A glutamate at the start of the site's tour is a useful landmark: it sat in a short helix of the bacterial probable GTP-binding protein EngB, next to an arginine and close to an aspartate, where both chains of the starting antibody Fv reached it. All structures and binding effects described here were computed, and only experiments could confirm them.

EngB target: MNLREVKLVTTAYLPDQLILTGALQVAFAGRSNVGKSSLLNRLFNRKGLAKVSNSPGKTQSVNYFLVNDQIYFVDLPGYGYAKTSAQERRRWQKLLEHYFENSKALAGLAHLIDIRHEPSEHDVLLHEWTAPLVKYHLYVLTKSDKVSRTRQVQAAAALAKQFQIDRESIVSFSAETGDNKHLILQWVSSLMEAKS

Starting Fv: VH: QVQLVQSGAEVKKPGASVKVSCKASGYDSDYLGLHWVRQAPGQGLEWMGNINPSFGDENYAEKFKNRVTMTRDTSISTAYMELSRLRSDDTAVYYCARVWFFPGAHYWGQGTLVTVSS VL: DIVMTQSPLSLPVTPGEPASISCRSSQNFPRRRGNNRLEWYLQKPGQSPQLLIYKASDRFSGVPDRFSGSGSGTDFTLKISRVEAEDVGVYYCFQRLQDTYTFGQGTKVEIK

The predicted pose of the binder on its target:
């Protein structure tokens, strides 16, 4: 898949602002600081288009990037940010619940997990919650440049066992090197082919 | 739109080795996590092994584990399968295939006939 | 190693009639939703294999609606609701459950 054009077209803060039908969607989720914005910007070949969501005082939102006028890359707000108010957490939870339960255009979820750590409690909860709601998952072990290849293989095997998923649904990624960017884009292409 | 083009037919003697190449071209030509499958004349398909596309680790069927080596050279978009200590029952067509977890293999190579005869 | 056993091994059919191919696994597939890593392939005469079904029941892109897959645990089925002449070939089930993968023996479908 070649990304010829990418533009941010919608930012949603409330359920009635979500795009739930029309063009196919692929969503990206993970803990705050997992490297999601860096991954998206690397896929887009742009600097700063996807913004870090862990800034103090920043309201969490769902951002819709239209790619090649064909598909949305949906940037979901990061979870597990410690300084988020209880009110903001409830708003955020309702926003994501509405999205996952009602989106008819959502084809797949890329779930980002920092390769240096075991999956957090929130990673486990997201996996378990979305498993019946989203047909296709890709698990992206981020920051792979920070660990040896032996540790990368061990992390993937451990995740596959813990989540009871196929090893080939797990990819490593580094925003520093761009390693395996093409595998993520191939996965997106396969979602588009599966719906045609 | 990946195309997989394999090396030509080979004739080998028992005890020799064979190295079959599989060159990927098209949009995804740097995807070299290929599966290797063989088919003896008049027989069914037999999975030999794969390389994980992200991590590069090999996974071999037990039957072949001590005789097969699968490698890749990303600089020339080529995967290799080498089978050593050949026997007459290794006579088969050898396929490379692009298989992905989500919706499976998109493409198979054209196959490479390896004949092992004295 | 997981053994995949297909039945029948030969299936002569009349065009327009239904066909059914069974695949039985020597080991149980986990009941976890979406974790049926079983595929169905068709190899037409003189061609490389082509994917029909993945995850036991999901049709690959471009595969006609007359093909359907079902099953869980140890028992899986491919059905063709109305066989056409172009459906001739050998059908294989393929498991990806463990580290090593295996094909069934194949079922030859031919027009009688």
């Amino acid at each position: 898949m070649n990304l010829r054009e990418v533009k941010l077209v919608t930012t949603a803060y409330l359920p009635d602002q979500l795009i739930l039908t029309g063009a196919l969607q692929v969503a990206f989720a993970g803990r705050s600081n997992v490297g999601k914005s860096s991954l998206l910007n690397r896929l887009f070949n742009r600097k700063g288009l996807a913004k870090v969501s862990n800034s103090p005082g920043k309201t969490q939102s769902v951002n819709y990037f239209l790619v090649n006028d064909q598909i949305y890359f949906v940037d979901l707000p990061g979870y597990g940010y410690a300084k988020t108010s209880a009110q903001e957490r409830r708003r955020w939870q309702k926003l994501l619940e509405h999205y996952f339960e009602n989106s008819k255009a959502l084809a797949g979820l890329a779930h980002l997990i920092d390769i240096r750590h075991e999956p957090s409690e929130h990673d486990v909860l997201l996996h378990e919650w979305t498993a019946p709601l989203v047909k296709y998952h890709l698990y992206v072990l981020t920051k792979s440049d920070k660990v040896s290849r032996t540790r990368q293989v061990q992390a993937a095997a451990a995740l596959a066992k813990q989540f009871q998923i196929d090893r080939e649904s797990i990819v490593s990624f580094s925003a520093e090197t761009g390693d395996n960017k093409h595998l993520i884009l191939q996965w997106v292409s396969s979602l588009m082919e599966a719906k045609s | 739109q990946v195309q997989l083009v394999q090396s030509g037919a080979e004739v080998k003697k028992p005890g020799a080795s064979v190295k079959v190449s599989c060159k990927a071209s098209g949009y995804d030509s740097d995807y070299l996590g290929l599966h290797w499958v063989r088919q003896a004349p008049g027989q069914g398909l037999e999975w030999m092994g794969n390389i994980n596309p992200s991590f590069g680790d090999e996974n071999y069927a037990e039957k072949f584990k001590n005789r097969v080596t699968m490698t890749r050279d990303t600089s020339i978009s080529t995967a290799y399968m080498e089978l050593s200590r050949l026997r007459s029952d290794d006579t088969a067509v050898y396929y490379c295939a692009r298989v992905w977890f989500f919706p499976g293999a998109h493409y198979w190579g054209q196959g490479t006939l390896v004949t092992v005869s004295s | 190693d997981i053994v995949m056993t297909q039945s029948p091994l030969s299936l002569p059919v009349t065009p327009g009639e239904p066909a059914s191919i069974s695949c039985r696994s020597s080991q149980n597939f986990p009941r976890r939703r979406g974790n049926n890593r079983l595929e169905w392939y068709l190899q037409k005469p003189g061609q490389s294999p082509q994917l029909l079904i993945y995850k036991a029941s999901d049709r690959f892109s471009g595969v006609p609606d007359r093909f359907s897959g079902s099953g869980s645990g140890t028992d899986f089925t491919l059905k063709i609701s109305r066989v056409e002449a172009e459906d001739v070939g050998v059908y294989y089930c393929f498991q990806r459950l463990q580290d090593t993968y295996t094909f069934g023996q194949g079922t030859k479908v031919e027009i009688k």

Binder residues are marked HC or LC for the heavy or light chain, and unmarked residues belong to EngB. Numbering is sequential along each chain and follows no antibody scheme.

That glutamate, E168, took hydrogen bonds from HC H35 and HC N50, while LC R96 formed salt bridges with it and D166. Nearby, HC F55 lay against a largely nonpolar patch around V153, A156 and I170. Each round modified the best design so far, called the parent.

Round 1 combined HC Y27V, LC D58Q and LC R96Y, and the predicted verdict was an equivalent binder. HC V27 let go of M1, and LC Q58 gave up the salt bridge to K135. In CDR-L3, LC Y96 traded the arginine's salt bridges for packing against D166 and a hydrogen bond to the R167 backbone. New contacts may have offset the losses, or the lost pairings may have been worth little. The parent was kept.

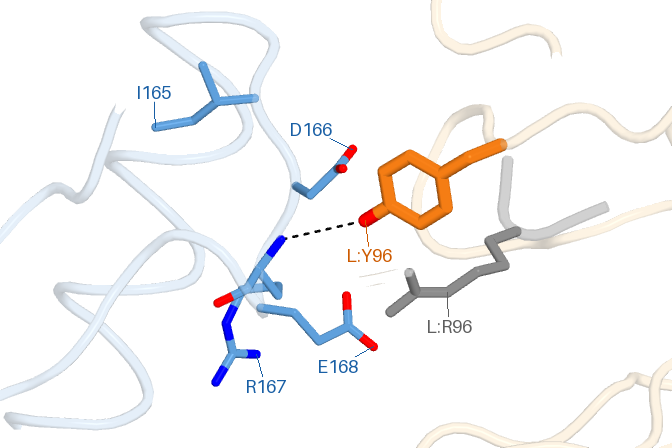
LC R96Y beside D166, R167 and E168, with the old side chain in gray, the new one in orange and target residues in blue. Throughout, dashed lines are the polar contacts of just the one model drawn; the text goes by what most predictions agree on, which may be fewer bonds.

When HC D57F was modeled in round 2, the complex was greatly destabilized. The CDR-H2 aspartate had rested against V153 and paired with R167, whereas the phenylalanine could not be placed reliably. Losing the charge or adding a bulky ring could account for this, and the substitution was dropped.

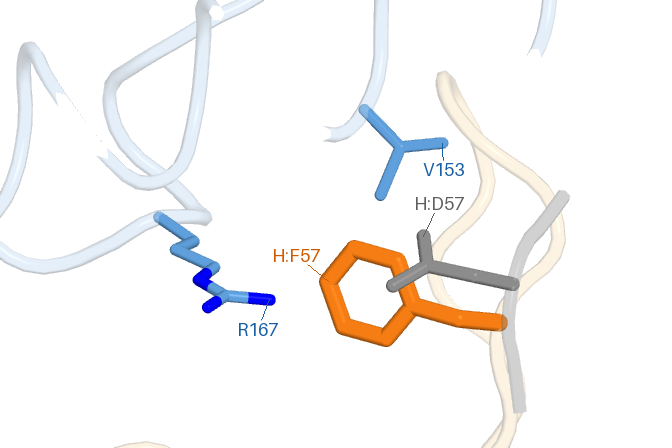
HC D57F with target residues V153 and R167.

Carrying HC N50T in round 3, the modeled complex appeared less stable than the parent, which was retained. The CDR-H2 asparagine had hydrogen-bonded to E168, but the shorter threonine hardly reached it. The bonds from HC H35 to E168 and from HC S54 to the S172 side chain also disappeared, suggesting a disturbance of the wider polar network.

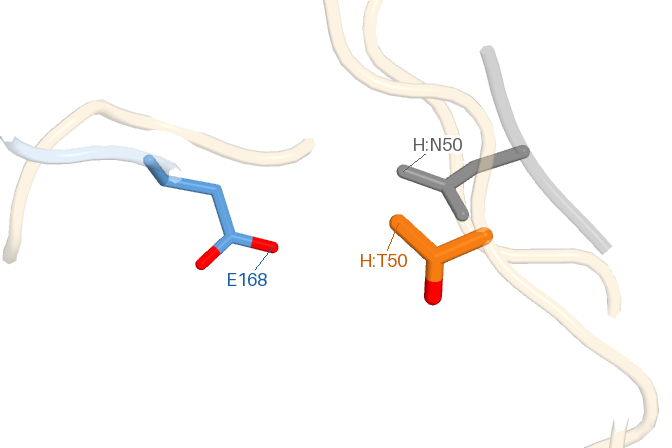
HC N50T with target residue E168.

Given HC F102E, LC R33Y and LC L97F in round 4, binding was expected to improve. In CDR-H3, HC E102 stayed against Y136 but lost the phenylalanine's contact with W187. LC R33 had brushed P132, and the tyrosine instead grazed E128, A131 and Q164. LC F97 settled against Q164, where the leucine had made no lasting contact. Elsewhere, HC N52 gained a hydrogen bond to the R167 backbone and HC P103 reached A194. The added packing may have helped, though no substitution could be credited alone. All three passed into the new parent.

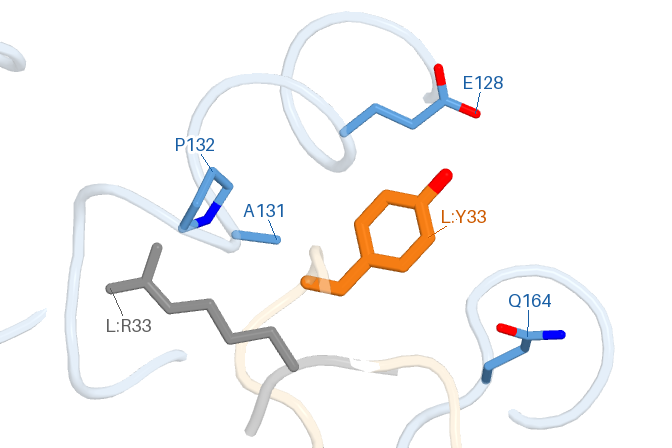
LC R33Y among target residues E128, A131, P132 and Q164.

Following HC S54L in round 5, the Fv was predicted to bind far more weakly. This CDR-H2 serine had nestled against V171 on a target strand, hydrogen-bonding to N180 and to both the backbone and side chain of S172. Leucine, larger and without a hydroxyl, had no well-defined placement. It probably did not fit this close polar setting, and the serine stayed.

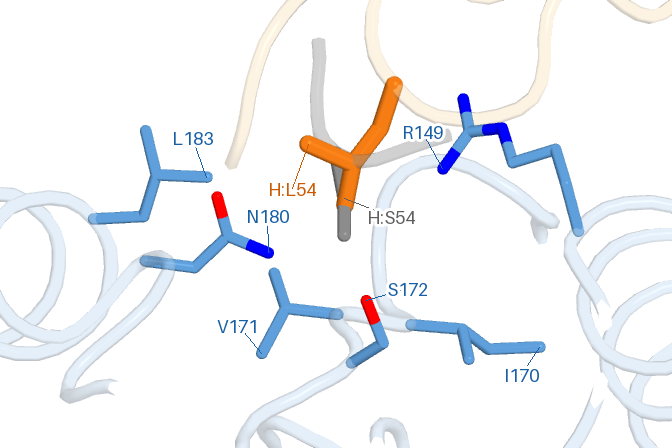
HC S54L near target residues V171, S172, N180 and L183.

For HC H35Y, HC P53Y and LC Y33N in round 6, the computed verdict was an impaired binder. HC Y35 preserved the hydrogen bond to E168, and HC Y53 kept the L183 contact while adding V171 and a bond to the E168 backbone. LC N33, like the tyrosine before it, only skimmed the target. Meanwhile HC N52 lost its bond to R167, and HC P103 left Y136 and A194. Accommodating the new rings may have displaced their neighbors, but the effects could not be separated, and the set was discarded.

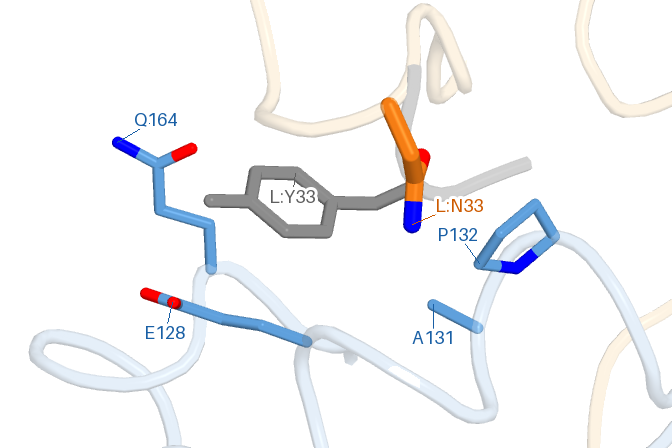
LC Y33N with target residues E128, A131, P132 and Q164.

When HC D30S, HC Y31K and HC D57W were modeled in round 7, the complex was strongly destabilized. In CDR-H1, HC S30 lost the hydrogen bond to Q186, while HC K31 held on to L183 and added a salt bridge to D179 and a bond to N180. HC W57 lay across V153, A156 and R167 but could not pair with the arginine's charge. The echo of round 2 made this aromatic the likeliest culprit, although the other substitutions may have contributed. None was kept.

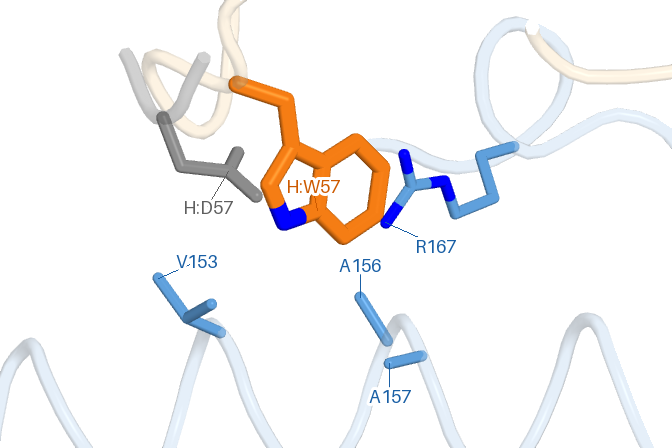
HC D57W with target residues V153, A156, A157 and R167.

With HC S54Q in round 8, the computed complex looked far less stable than the parent. Glutamine still hydrogen-bonded to S172 and N180 and also touched L183, but it lacked the serine's bond to the S172 backbone. HC N50, HC N52 and HC P53 lost their respective holds on E168, R167 and L183. Since a polar and a nonpolar replacement had both fared badly, size seemed the common problem, and the serine again remained.

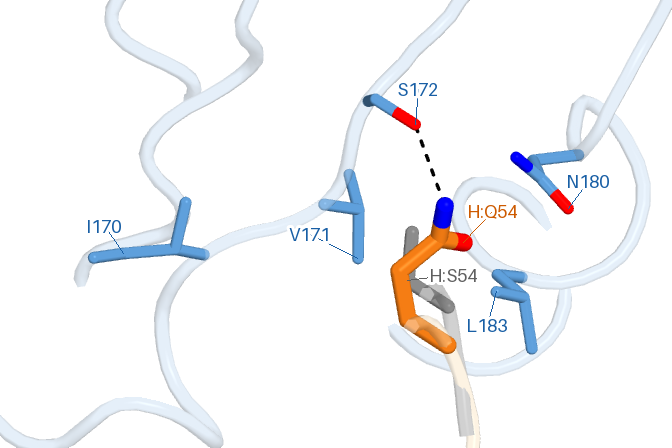
HC S54Q with target residues V171, S172, N180 and L183.

Given HC G56P, HC E102D and LC Y54R in round 9, the expectation was diminished binding. HC P56 pressed against R149 and V153, where glycine had only grazed R149, but neighboring HC F55 lost V153 and HC N52 lost its backbone partner. Both the shorter HC D102 and the framework residue LC R54 nearly parted from Y136, the latter giving up a hydrogen bond. A looser grip on Y136 or a stiffened CDR-H2 could have been responsible, and the parent stood.

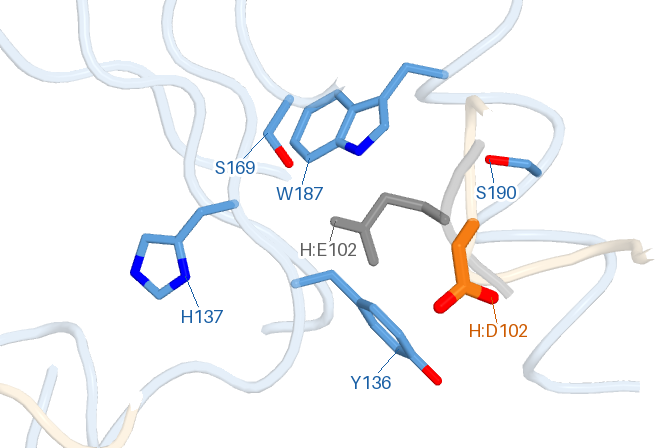
HC E102D near target residues Y136, H137 and W187.

Following LC Y101R in round 10, the Fv was predicted to bind more strongly. The CDR-L3 tyrosine had hydrogen-bonded to D166, and arginine formed salt bridges with both D166 and E168. LC R32 also paired with E128 and LC R37 moved against I165 and D166, although HC N52 lost its bond to R167 and HC E102 its packing with Y136. A cation suited this acidic patch, but removing the ring may also have let nearby residues settle. This variant became the parent.

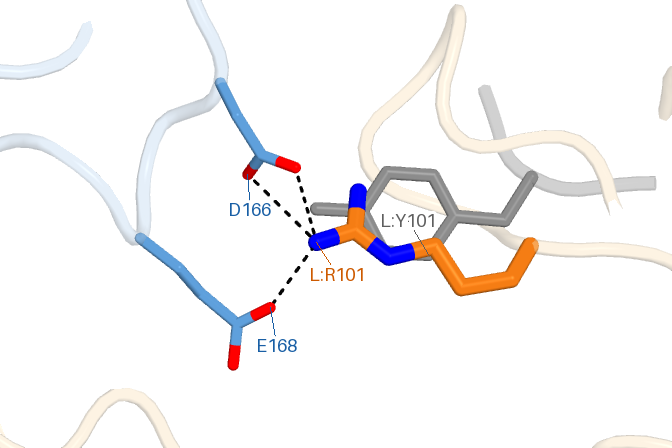
LC Y101R with target residues D166 and E168.

Round 11 introduced HC P103M, and the predicted verdict was an improved binder. The CDR-H3 proline had touched Y136 and L191, whereas methionine lay against E193 and A194 on the target's last helix. HC W100 and HC Y31 gained packing along that helix, at S190 and Q186, and HC N52 recovered its bond to R167. The longer, more flexible residue may have seated the loop better, outweighing losses that included the bond from HC N50 to E168. It was carried forward.

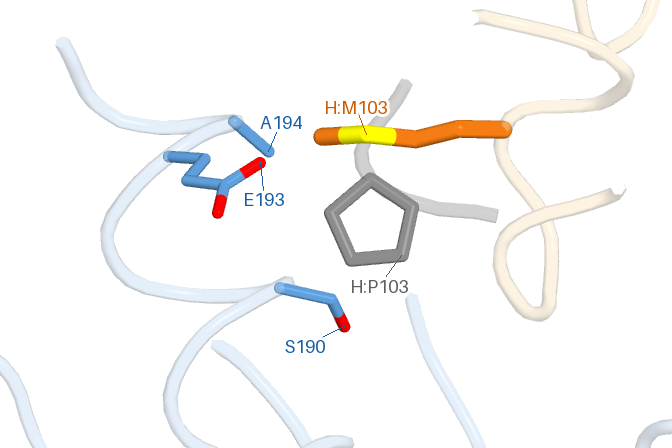
HC P103M near S190, E193 and A194, with the old binder superimposed on the new pose.

When HC N52E was modeled in round 12, the complex was destabilized. The CDR-H2 asparagine had hydrogen-bonded to the R167 backbone, whereas glutamate merely leaned on that residue and brought a negative charge close to E168. Repulsion was a plausible cause, especially as round 10 had tolerated losing the same bond. The asparagine was retained.

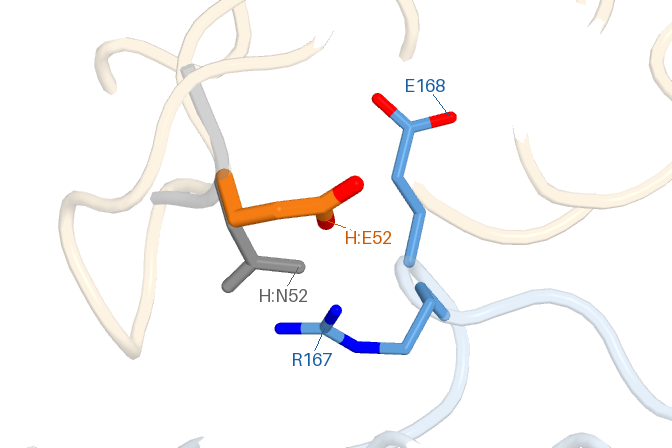
HC N52E with target residues R167 and E168.

Carrying HC F101W in round 13, the modeled complex appeared about as stable as the parent. The CDR-H3 phenylalanine had contacted L138, Q186 and W187, and the larger indole extended this to V171, L183 and S190. However, HC S54 lost a hydrogen bond to S172, which may have canceled any benefit. Either ring seemed acceptable, and the parent was unchanged.

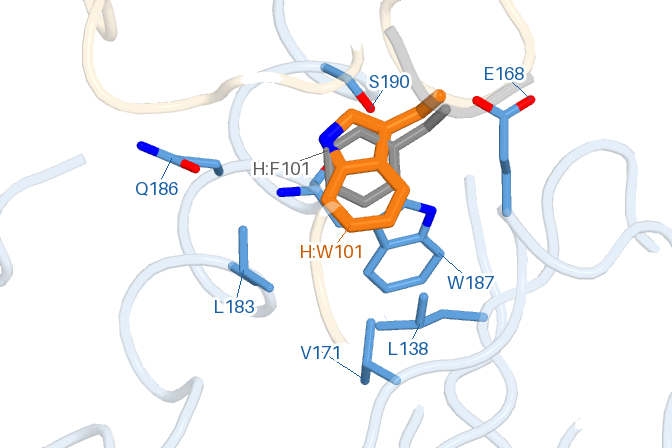
HC F101W among target residues L138, V171, L183, Q186, W187 and S190.

Given LC R101N in round 14, expected binding was essentially unaltered. Asparagine gave up the salt bridges to D166 and E168 and made no persistent contact, while LC D99 gained packing against R167. The contacts did not readily explain this tolerance. It suggested that the gain in round 10 might have owed more to removing tyrosine than to adding charge. The parent kept its arginine.

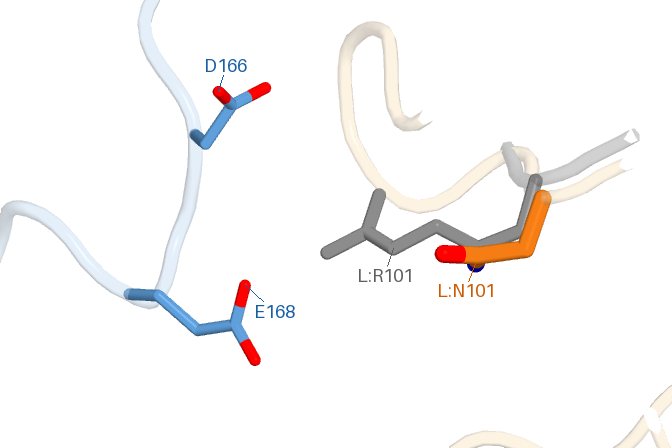
LC R101N with target residues D166 and E168.

Following HC V99S in round 15, the Fv was predicted to bind about as strongly as before. At the base of CDR-H3, serine hydrogen-bonded to E168, which valine had scarcely touched. LC R37 shifted from S169 toward Q164 and I165, while HC S54 and HC F55 lost bonds to S172 and R149. The exchange appeared roughly even, and the substitution was not adopted.

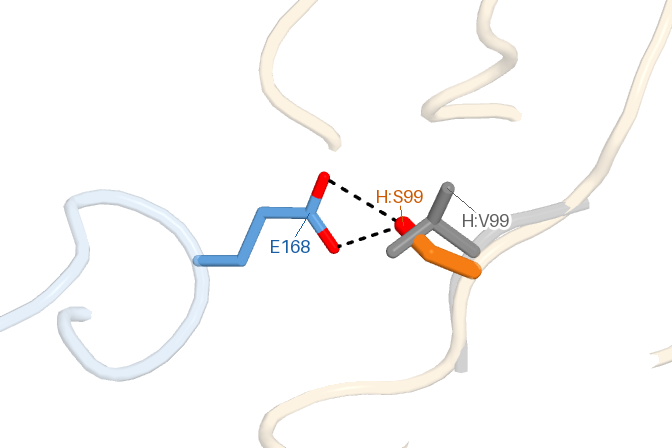
HC V99S with target residue E168.

The best design was therefore the one from round 11, carrying HC F102E, HC P103M, LC R33Y, LC L97F and LC Y101R. It was predicted to bind far better than the starting Fv, with a confidently modeled interface.

Final Fv: VH: QVQLVQSGAEVKKPGASVKVSCKASGYDSDYLGLHWVRQAPGQGLEWMGNINPSFGDENYAEKFKNRVTMTRDTSISTAYMELSRLRSDDTAVYYCARVWFEMGAHYWGQGTLVTVSS VL: DIVMTQSPLSLPVTPGEPASISCRSSQNFPRRYGNNRLEWYLQKPGQSPQLLIYKASDRFSGVPDRFSGSGSGTDFTLKISRVEAEDVGVYYCFQRFQDTRTFGQGTKVEIK

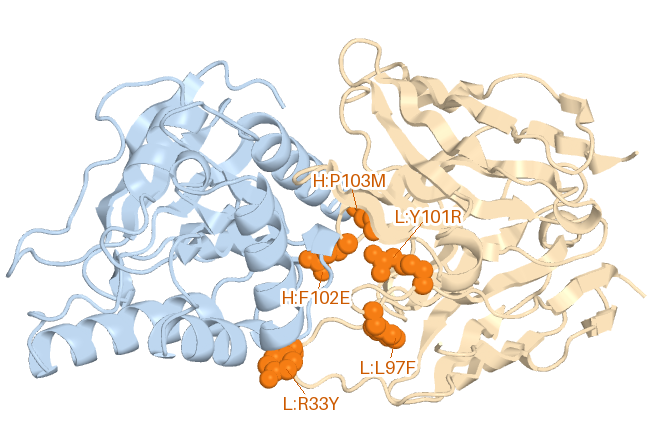
The whole final complex, with EngB in pale blue, the Fv in pale orange and side chains that differ from the start as orange spheres.

Taken together, the predictions favored a closely fitted CDR-H2: a small hydroxyl at HC 54 for S172 and N180, an aspartate at HC 57 for R167, and asparagines at HC 50 and HC 52 near E168. HC F55 covered the adjoining nonpolar patch, though it was never varied. In CDR-H3, they favored methionine over proline at HC 103, against E193 and A194, and accepted either phenylalanine or tryptophan at HC 101. Glutamate at HC 102 and aromatics at LC 33 and LC 97 were supported only as a group, while LC 101 did equally well with arginine or asparagine. The predictions argued against larger residues at HC 54, aromatics at HC 57, an acid at HC 52 and, less certainly, loosening the contacts around Y136. Extra contacts seldom improved predicted binding when they came at the expense of the hydrogen bonds from HC S54 or the salt bridge from HC D57.